# Shaping a minibinder against lymphocyte antigen 86

The target is lymphocyte antigen 86 from Clupeoidei, the herring group of fishes, possibly just one domain of it. The binder is a helical protein of 91 residues.

Target sequence: MALLFMSQAVLLFKATAEQVRWPEHVLCNSPNFQLSYVSCDPFQDVGLTLNPCPDLHSVQVNSSLSLVLNHSIEELYLSLDLIHGDQKPIHYDDSLCLSHLPRFTFCGRRKGELVNHDWPLKIKAIRYIKGQFNAEIRLVNQDGHQIACANVSLNKG

Starting binder: DDDDIDDLFEELMRQLQQRADNSDDPEIAQALRALFVFLFMIYGHTDSDRSKAFRQMIEELLEALETTDNPEDLIRKFARIMRRYGISYPQ

Here is the predicted structure of the unmutated complex.
């Protein structure tokens, strides 16, 4: 009786989890610059903005990150995979928060706290980028817990 | 002094784009285009604590562009240089 009940509950839980989808967020949609993202974190969306949308003469734009922490970030690691056609992904790792080198004011924040951070992006070189690219960006803490995940799509004319 | 990093990076991106545009091998051209998107993402992410190392990497990549005509050799040289600075790039 209990084993049959638990197996049915597991199947219902899996079906419900597979139905969770986050909306696509369009950051820019001009003829020569299309940028969007979707959260790949099963438990939360992530707020990203880019303002203004770049044009041919843009030098710098303001970007922002907003999320509520599901886990503390005593340490925070960036994992980035650039996916381009059928080629192997290009992978990049970086340390955003270390206990002895907190690079950002949000380093060390606890579960339940808001991270809301703005930074300028130097985008002058974007004029040399052409094509369609996809990236997966993940943030992971000191315990291996995922803090955020975003699948980003860029089309640049 | 450090203001020149942006100029160096822009020159690197310009030269990479020019190499991709001039390549007659579509797979090489696409690899070069993916490379400068990747470098652009890293550059926009770099803070002041890393600016010296990043500047040195850019200078080495620019030298490789100036001294390497074969595009397959160039990609391997870029991968080797970037690996020394902790950046994984498939060959």
């Amino acid at each position: 009786m209990a084993l049959l009940f638990m197996s049915q509950a597991v199947l219902l839980f899996k079906a419900t989890a597979e139905q969770v989808r986050w909306p696509e967020h369009v950051l820019c949609n001009s003829p020569n610059f299309q940028l969007s993202y979707v959260s790949c974190d099963p438990f939360q969306d992530v707020g990203l903005t880019l303002n203004p949308c770049p044009d041919l003469h843009s030098v710098q734009v303001n970007s922002s990150l907003s999320l509520v922490l599901n886990h503390s970030i005593e340490e925070l690691y960036l994992s980035l995979d650039l996916i381009h056609g059928d080629q192997k992904p290009i992978h990049y790792d970086d340390s955003l928060c270390l206990s002895h080198l907190p690079r950002f004011t949000f380093c060390g924040r606890r579960k339940g706290e808001l991270v809301n951070h703005d930074w300028p992006l130097k985008i002058k070189a974007i004029r040399y980028i052409k094509g369609q690219f996809n990236a997966e960006i993940r943030l992971v803490n000191q315990d291996g817990h995922q803090i955020a995940c975003a699948n980003v799509s860029l089309n640049k004319g | 002094d450090d203001d020149d990093i942006d100029d160096l990076f822009e020159e690197l991106m310009r030269q990479l784009q020019q190499r991709a545009d001039n390549s007659d091998d579509p797979e090489i051209a696409q690899a070069l285009r993916a490379l400068f998107v990747f470098l652009f993402m890293i550059y926009g992410h770099t803070d002041s604590d890393r600016s010296k190392a990043f500047r040195q990497m850019i200078e080495e990549l620019l030298e490789a562009l100036e001294t390497t005509d074969n595009p397959e050799d160039l990609i391997r040289k870029f991968a080797r240089i970037m690996r020394r600075y902790g950046i994984s790039y498939p060959q």

The target's site combines strands carrying L80, L82 and I90 to S95 with a short helix from K124 to Y128. The binder lays its second helix across the site, flanked by its first helix and its tail. All structures and binding effects here are computed rather than measured, and may be mistaken.

Each round makes substitutions in the reference, the best binder so far.

## The central helix and the tail

Problem 1. Is the M41R variant predicted to bind the target worse?

Solution. Yes, worse. M41, in the second helix, rests on target L80, and with arginine no reliable pose emerges. A charge is probably unwelcome on this nonpolar surface.

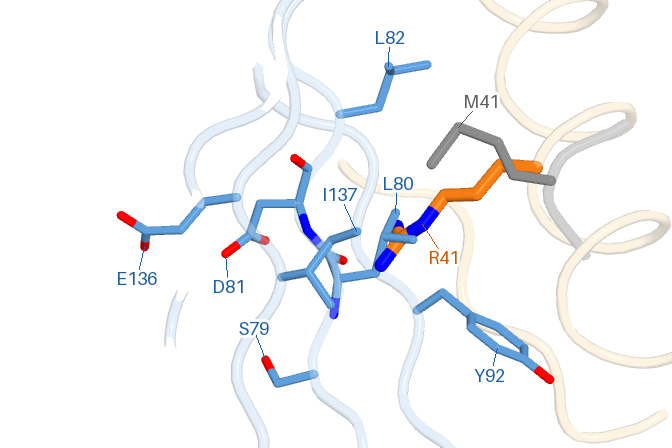
M41R laid onto the reference pose near target L80, L82 and Y92, with the old side chain gray, the new one orange and target residues blue. Only one of the repeated predictions is pictured each time, with dashes for its possible hydrogen bonds; the text counts only contacts that most of the models share.

Problem 2. Is predicted binding preserved in F38M+S88I?

Solution. Preserved and greatly improved, so this becomes the reference. In the second helix, M38 keeps phenylalanine's contacts with target L80, I90, H91 and Y92 and adds L82, perhaps through its flexibility. In the tail, serine only grazed the target, whereas I88 lies against target H91 and shares a backbone hydrogen bond with it. Either substitution could be responsible.

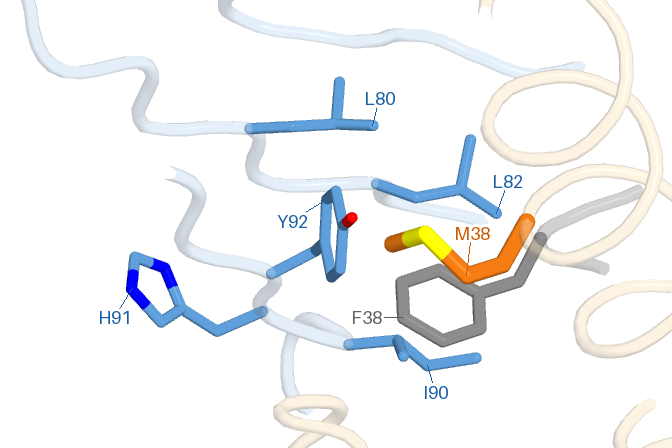
F38M among target L80, L82, I90, H91 and Y92.

Problem 3. Would A34W+F40M be expected to mature affinity?

Solution. No, predicted affinity erodes sharply, and no dependable pose remains. In the reference's second helix, A34 touches target H84, and F40 covers target I123, A125, I126 and I129. Tryptophan may be too bulky, or methionine a poor replacement for the ring.

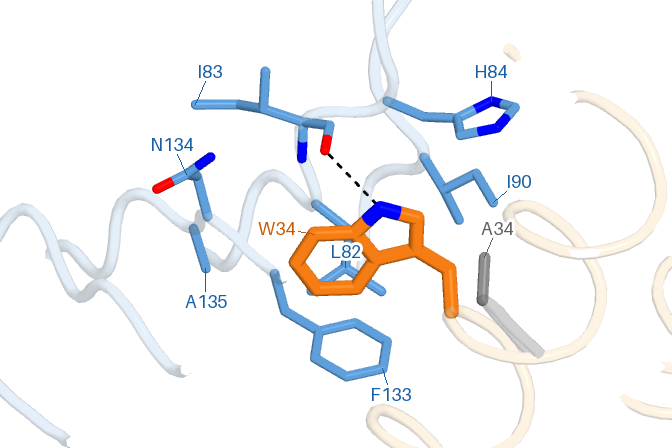
A34W near target L82, H84, I90 and F133.

Problem 4. Does H45N+P90W outperform the reference in modelled binding?

Solution. No, it underperforms. At the second helix's end, N45 trades contact with target L78 for hydrogen bonds to target Y92, D94 and R103. In the tail, proline touched target K88, P89 and I90, while tryptophan reaches only I90. New hydrogen bonds need not pay, possibly because these groups already bond well with water.

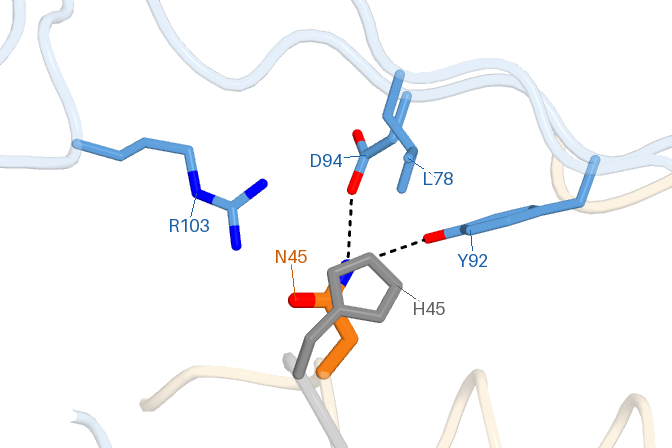
H45N with target L78, Y92, D94 and R103.

Problem 5. Is D2W+V37I predicted to bind worse?

Solution. Yes, worse. Position 2, in the first helix, only brushes target K122 either way, and I37, in the second, meets target L82, I129 and F133 just as valine did. Nearby contacts reshuffle, but nothing clearly explains the decline.

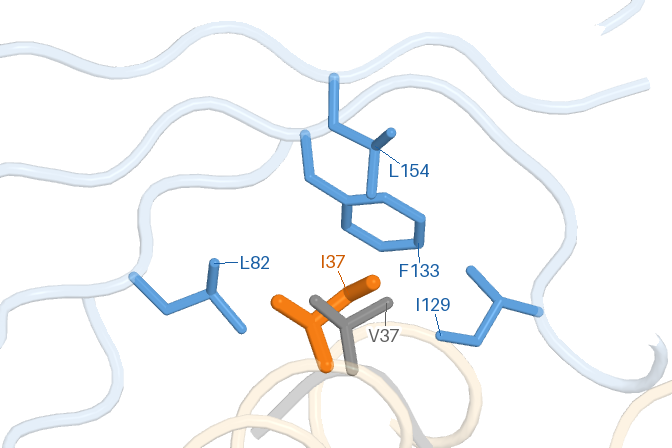
V37I among target L82, I129, F133 and L154.

Problem 6. Does predicted binding survive V37Q+I42L?

Solution. No, it is greatly reduced, with no trustworthy pose. Glutamine brings a polar amide to valine's hydrophobic patch, a plausible cause, though leucine also replaces the I42 that lay against target Y92.

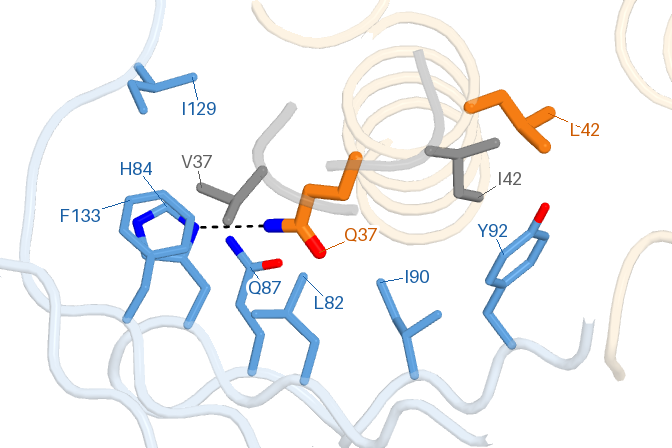
V37Q and I42L near target L82, Y92, I129 and F133.

Problem 7. Would A34Y+I88M count as affinity maturation in the model?

Solution. No, predicted affinity erodes. Y34 leaves target H84 for I90 and Y92, and M88 loses the backbone bond to target H91. The binder shifts, and its M13 and Q17 come off target Y128. The larger ring may force that move.

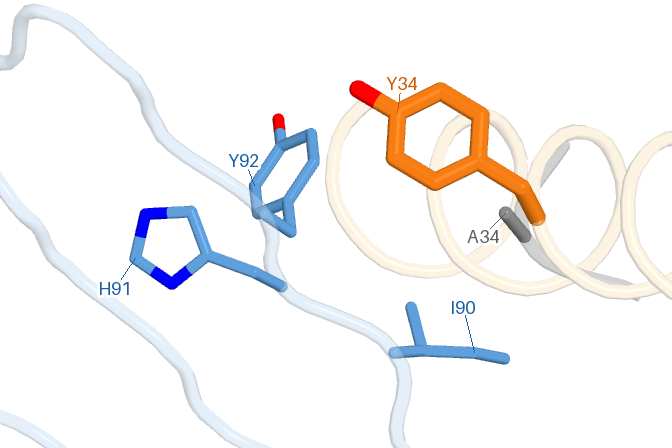
A34Y by target I90, H91 and Y92, with the old binder laid onto the new pose.

## The charged edge

Problem 8. Does R50Y+G86M beat the reference in predicted binding?

Solution. No, it falls far short and finds no convincing pose. R50, in the third helix, made a salt bridge with target D94, which tyrosine cannot do. G86, in the tail, skirted target H91 to D93, where a side chain may not fit.

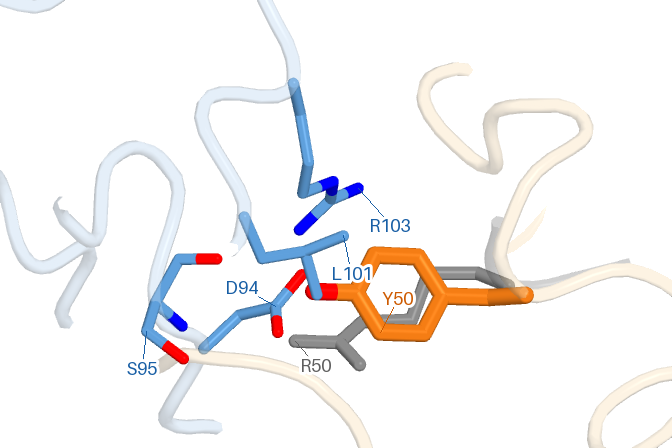
R50Y laid onto the reference pose near target D94, S95 and R103.

Problem 9. Is D47G+R50K expected to bind worse?

Solution. No, about equally, and the reference stays. Lysine keeps the salt bridge to target D94, while glycine, in the loop after the second helix, gives up the one to target R103. That second bridge appears dispensable, at least alongside K50.

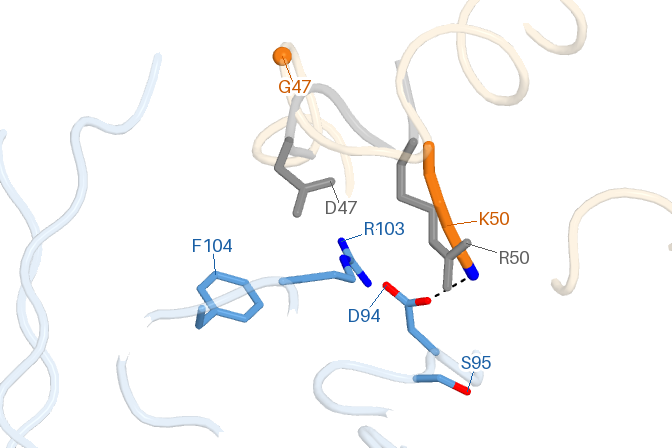
R50K and D47G by target D94, S95 and R103.

## Around the target's helix and the neighboring strands

Problem 10. Is modelled binding preserved in F36N?

Solution. Preserved and improved, making this the reference. Phenylalanine, in the second helix, leaned on target Y128, whereas asparagine hydrogen-bonds to that residue's backbone. Binder D21 also gains a salt bridge with target K130. This lone substitution suggests that a small polar partner suits the spot better than a ring.

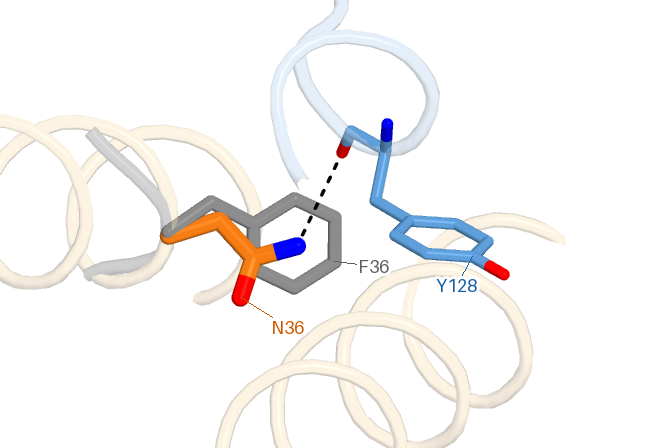
F36N beside target Y128.

Problem 11. Would A34G+I88T be expected to mature affinity?

Solution. No, predicted affinity stays flat, so neither is kept. Glycine gives up contact with target H84. Threonine loses the packing on target H91 but retains the backbone bond, which may matter more.

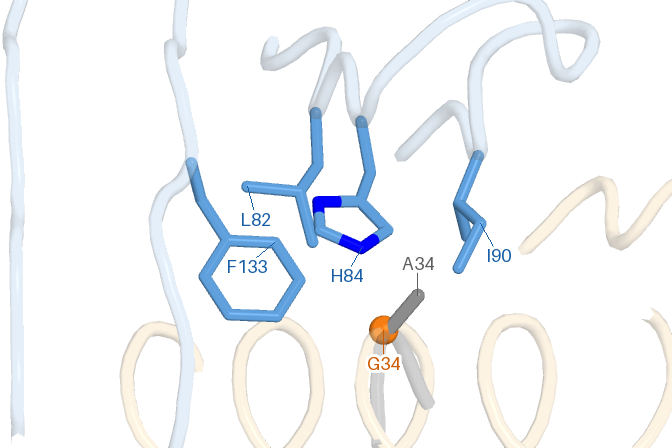
A34G near target L82, H84, I90 and F133.

Problem 12. Is it fair to say that E10H+A34R outperforms the reference in predicted binding?

Solution. No, it underperforms badly. In the first helix, H10 exchanges a salt bridge with target K124 for a hydrogen bond to target Y128. R34 moves from target H84 to K88 and I90. The pose shifts and the contacts with target K130 vanish, perhaps again because position 34 is crowded.

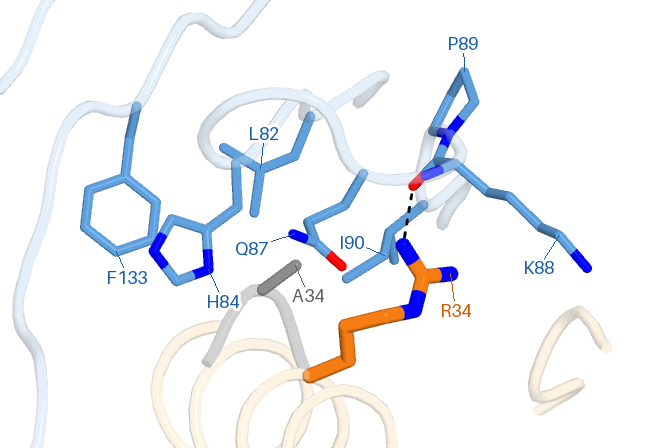
A34R near target H84, K88 and I90.

Problem 13. Is M13S+A31R predicted to bind worse?

Solution. No, better, and it becomes the reference. In the first helix, methionine touched target A125, Y128 and I129, while serine keeps only Y128. In the second, R31 just grazes target Q87, where alanine made no lasting contact. Binder E10 gains contact with target Y128, and binder Q30 a hydrogen bond to target H84. The benefit may be indirect and cannot be assigned to either substitution.

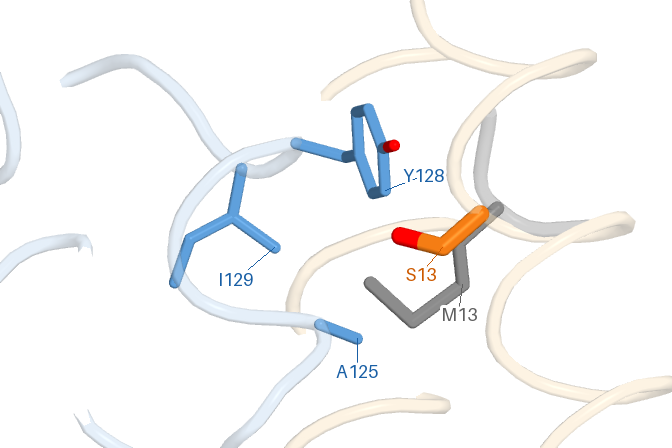
M13S by target A125, Y128 and I129.

Problem 14. Does predicted binding hold up in A34G+G44N?

Solution. Yes, it is essentially preserved, and the reference stands. Late in the second helix, N44 turns a glancing contact into packing on target L121 and K122, with a hydrogen bond to the latter's backbone. G34 loosens contact with target F133, and binder D6 loses its salt bridge to target K122, so gains and losses may cancel.

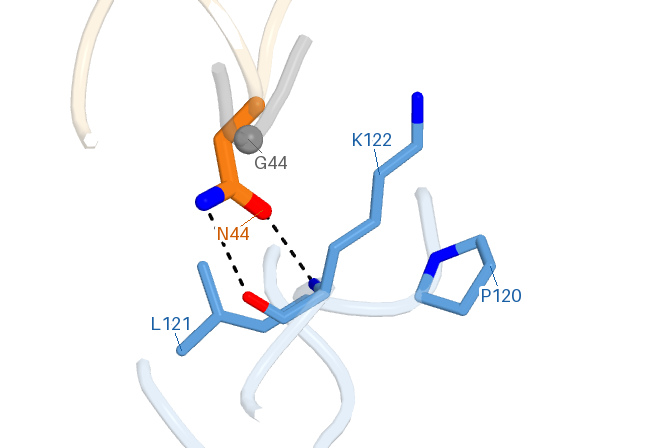
G44N beside target P120, L121 and K122.

Problem 15. Would F40Q be an affinity-maturing substitution in the model?

Solution. No, predicted affinity erodes. Glutamine hydrogen-bonds to the backbone of target K122 and still touches I123, but abandons target A125, I126 and I129. One polar bond apparently cannot replace the ring's broad hydrophobic cover.

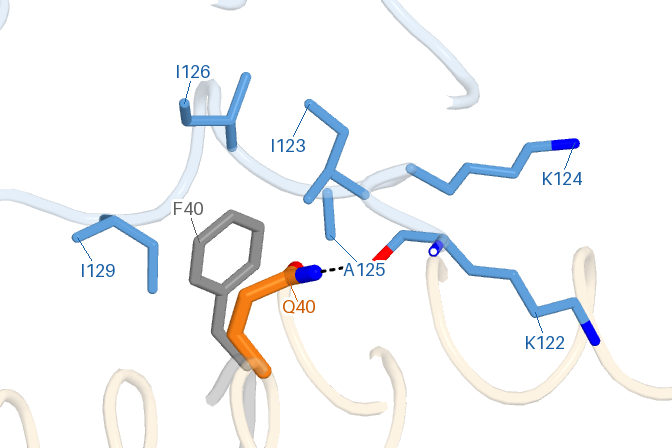
F40Q near target K122, I123, A125, I126 and I129.

## The tail and the strand edge

Problem 16. Does P90N outperform the reference in predicted binding?

Solution. No, it is on par and is not kept. Asparagine only skims target K88, where proline lay on K88, P89 and I90. That packing seems inessential, although new hydrogen bonds from binder T46 and R50 may compensate.

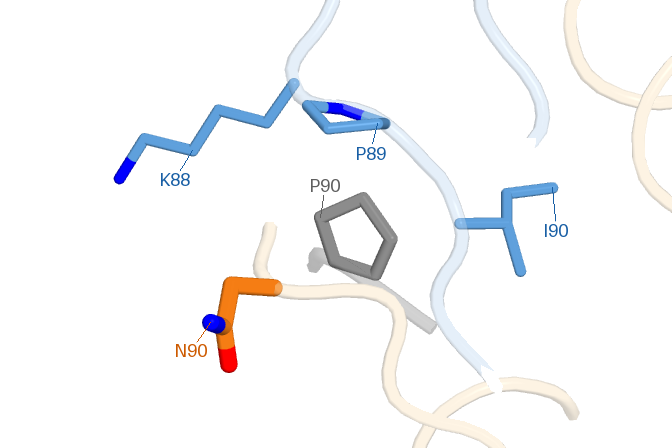
P90N by target K88, P89 and I90.

Problem 17. Is A34R+R50A expected to bind worse?

Solution. Yes, worse. R34 leaves target F133 for L82, H84 and I90, and hydrogen-bonds to target Q87 and K88. However, A50 forfeits the salt bridge to target D94, and binder G86 loses a backbone bond to target D93. Either the added bulk or the missing charge could be at fault.

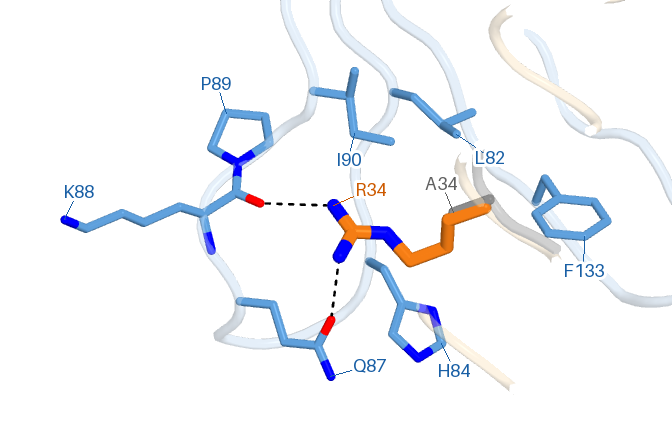
A34R among target L82, H84, Q87, K88 and I90.

Problem 18. Is predicted binding preserved in D2Y+G86K?

Solution. No, it is reduced. Position 2 makes no lasting contact before or after. K86 loses glycine's backbone bond to target D93, and the bond between binder I88 and target H91 goes too. Glycine may permit the backbone shape this pairing needs.

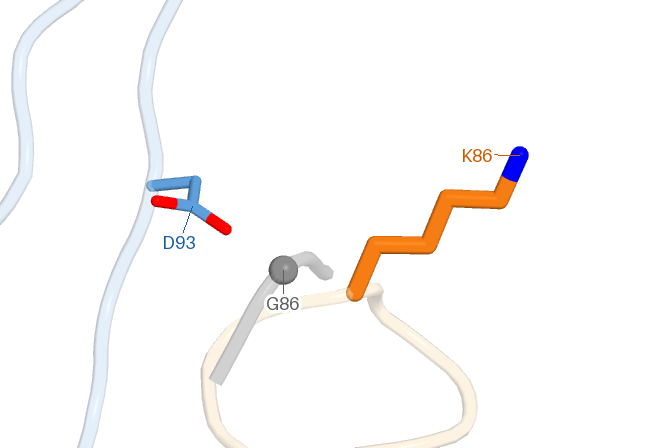
G86K beside target D93.

## The whole interface

The best design comes from round 13 and carries M13S+A31R+F36N+F38M+S88I. It is predicted to bind far better than the start, with a confidently modelled interface.

Final binder: DDDDIDDLFEELSRQLQQRADNSDDPEIAQRLRALNVMLFMIYGHTDSDRSKAFRQMIEELLEALETTDNPEDLIRKFARIMRRYGIIYPQ

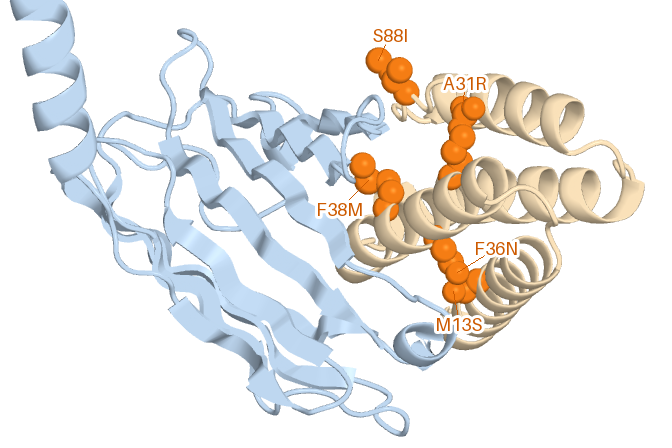
The final complex, with the target pale blue, the binder pale orange and side chains that differ from the start as orange spheres.

The predictions favor a nonpolar face on the binder's second helix: V37 on target L82, I129 and F133, M38 and M41 over target L80, and F40 against the target's short helix. Beside that face, they favor a small polar N36 bonding to the backbone of target Y128.

Evidence from paired substitutions is less certain. It favors alanine or glycine at binder position 34, arginine or lysine at 50 facing target D94, and a tail whose backbone pairs with target H91 and D93, with glycine at 86 and isoleucine or threonine at 88. The predictions argue against polar or charged residues on the nonpolar face, bulk at 34 or 86, and trading hydrophobic cover at 40 for a hydrogen bond.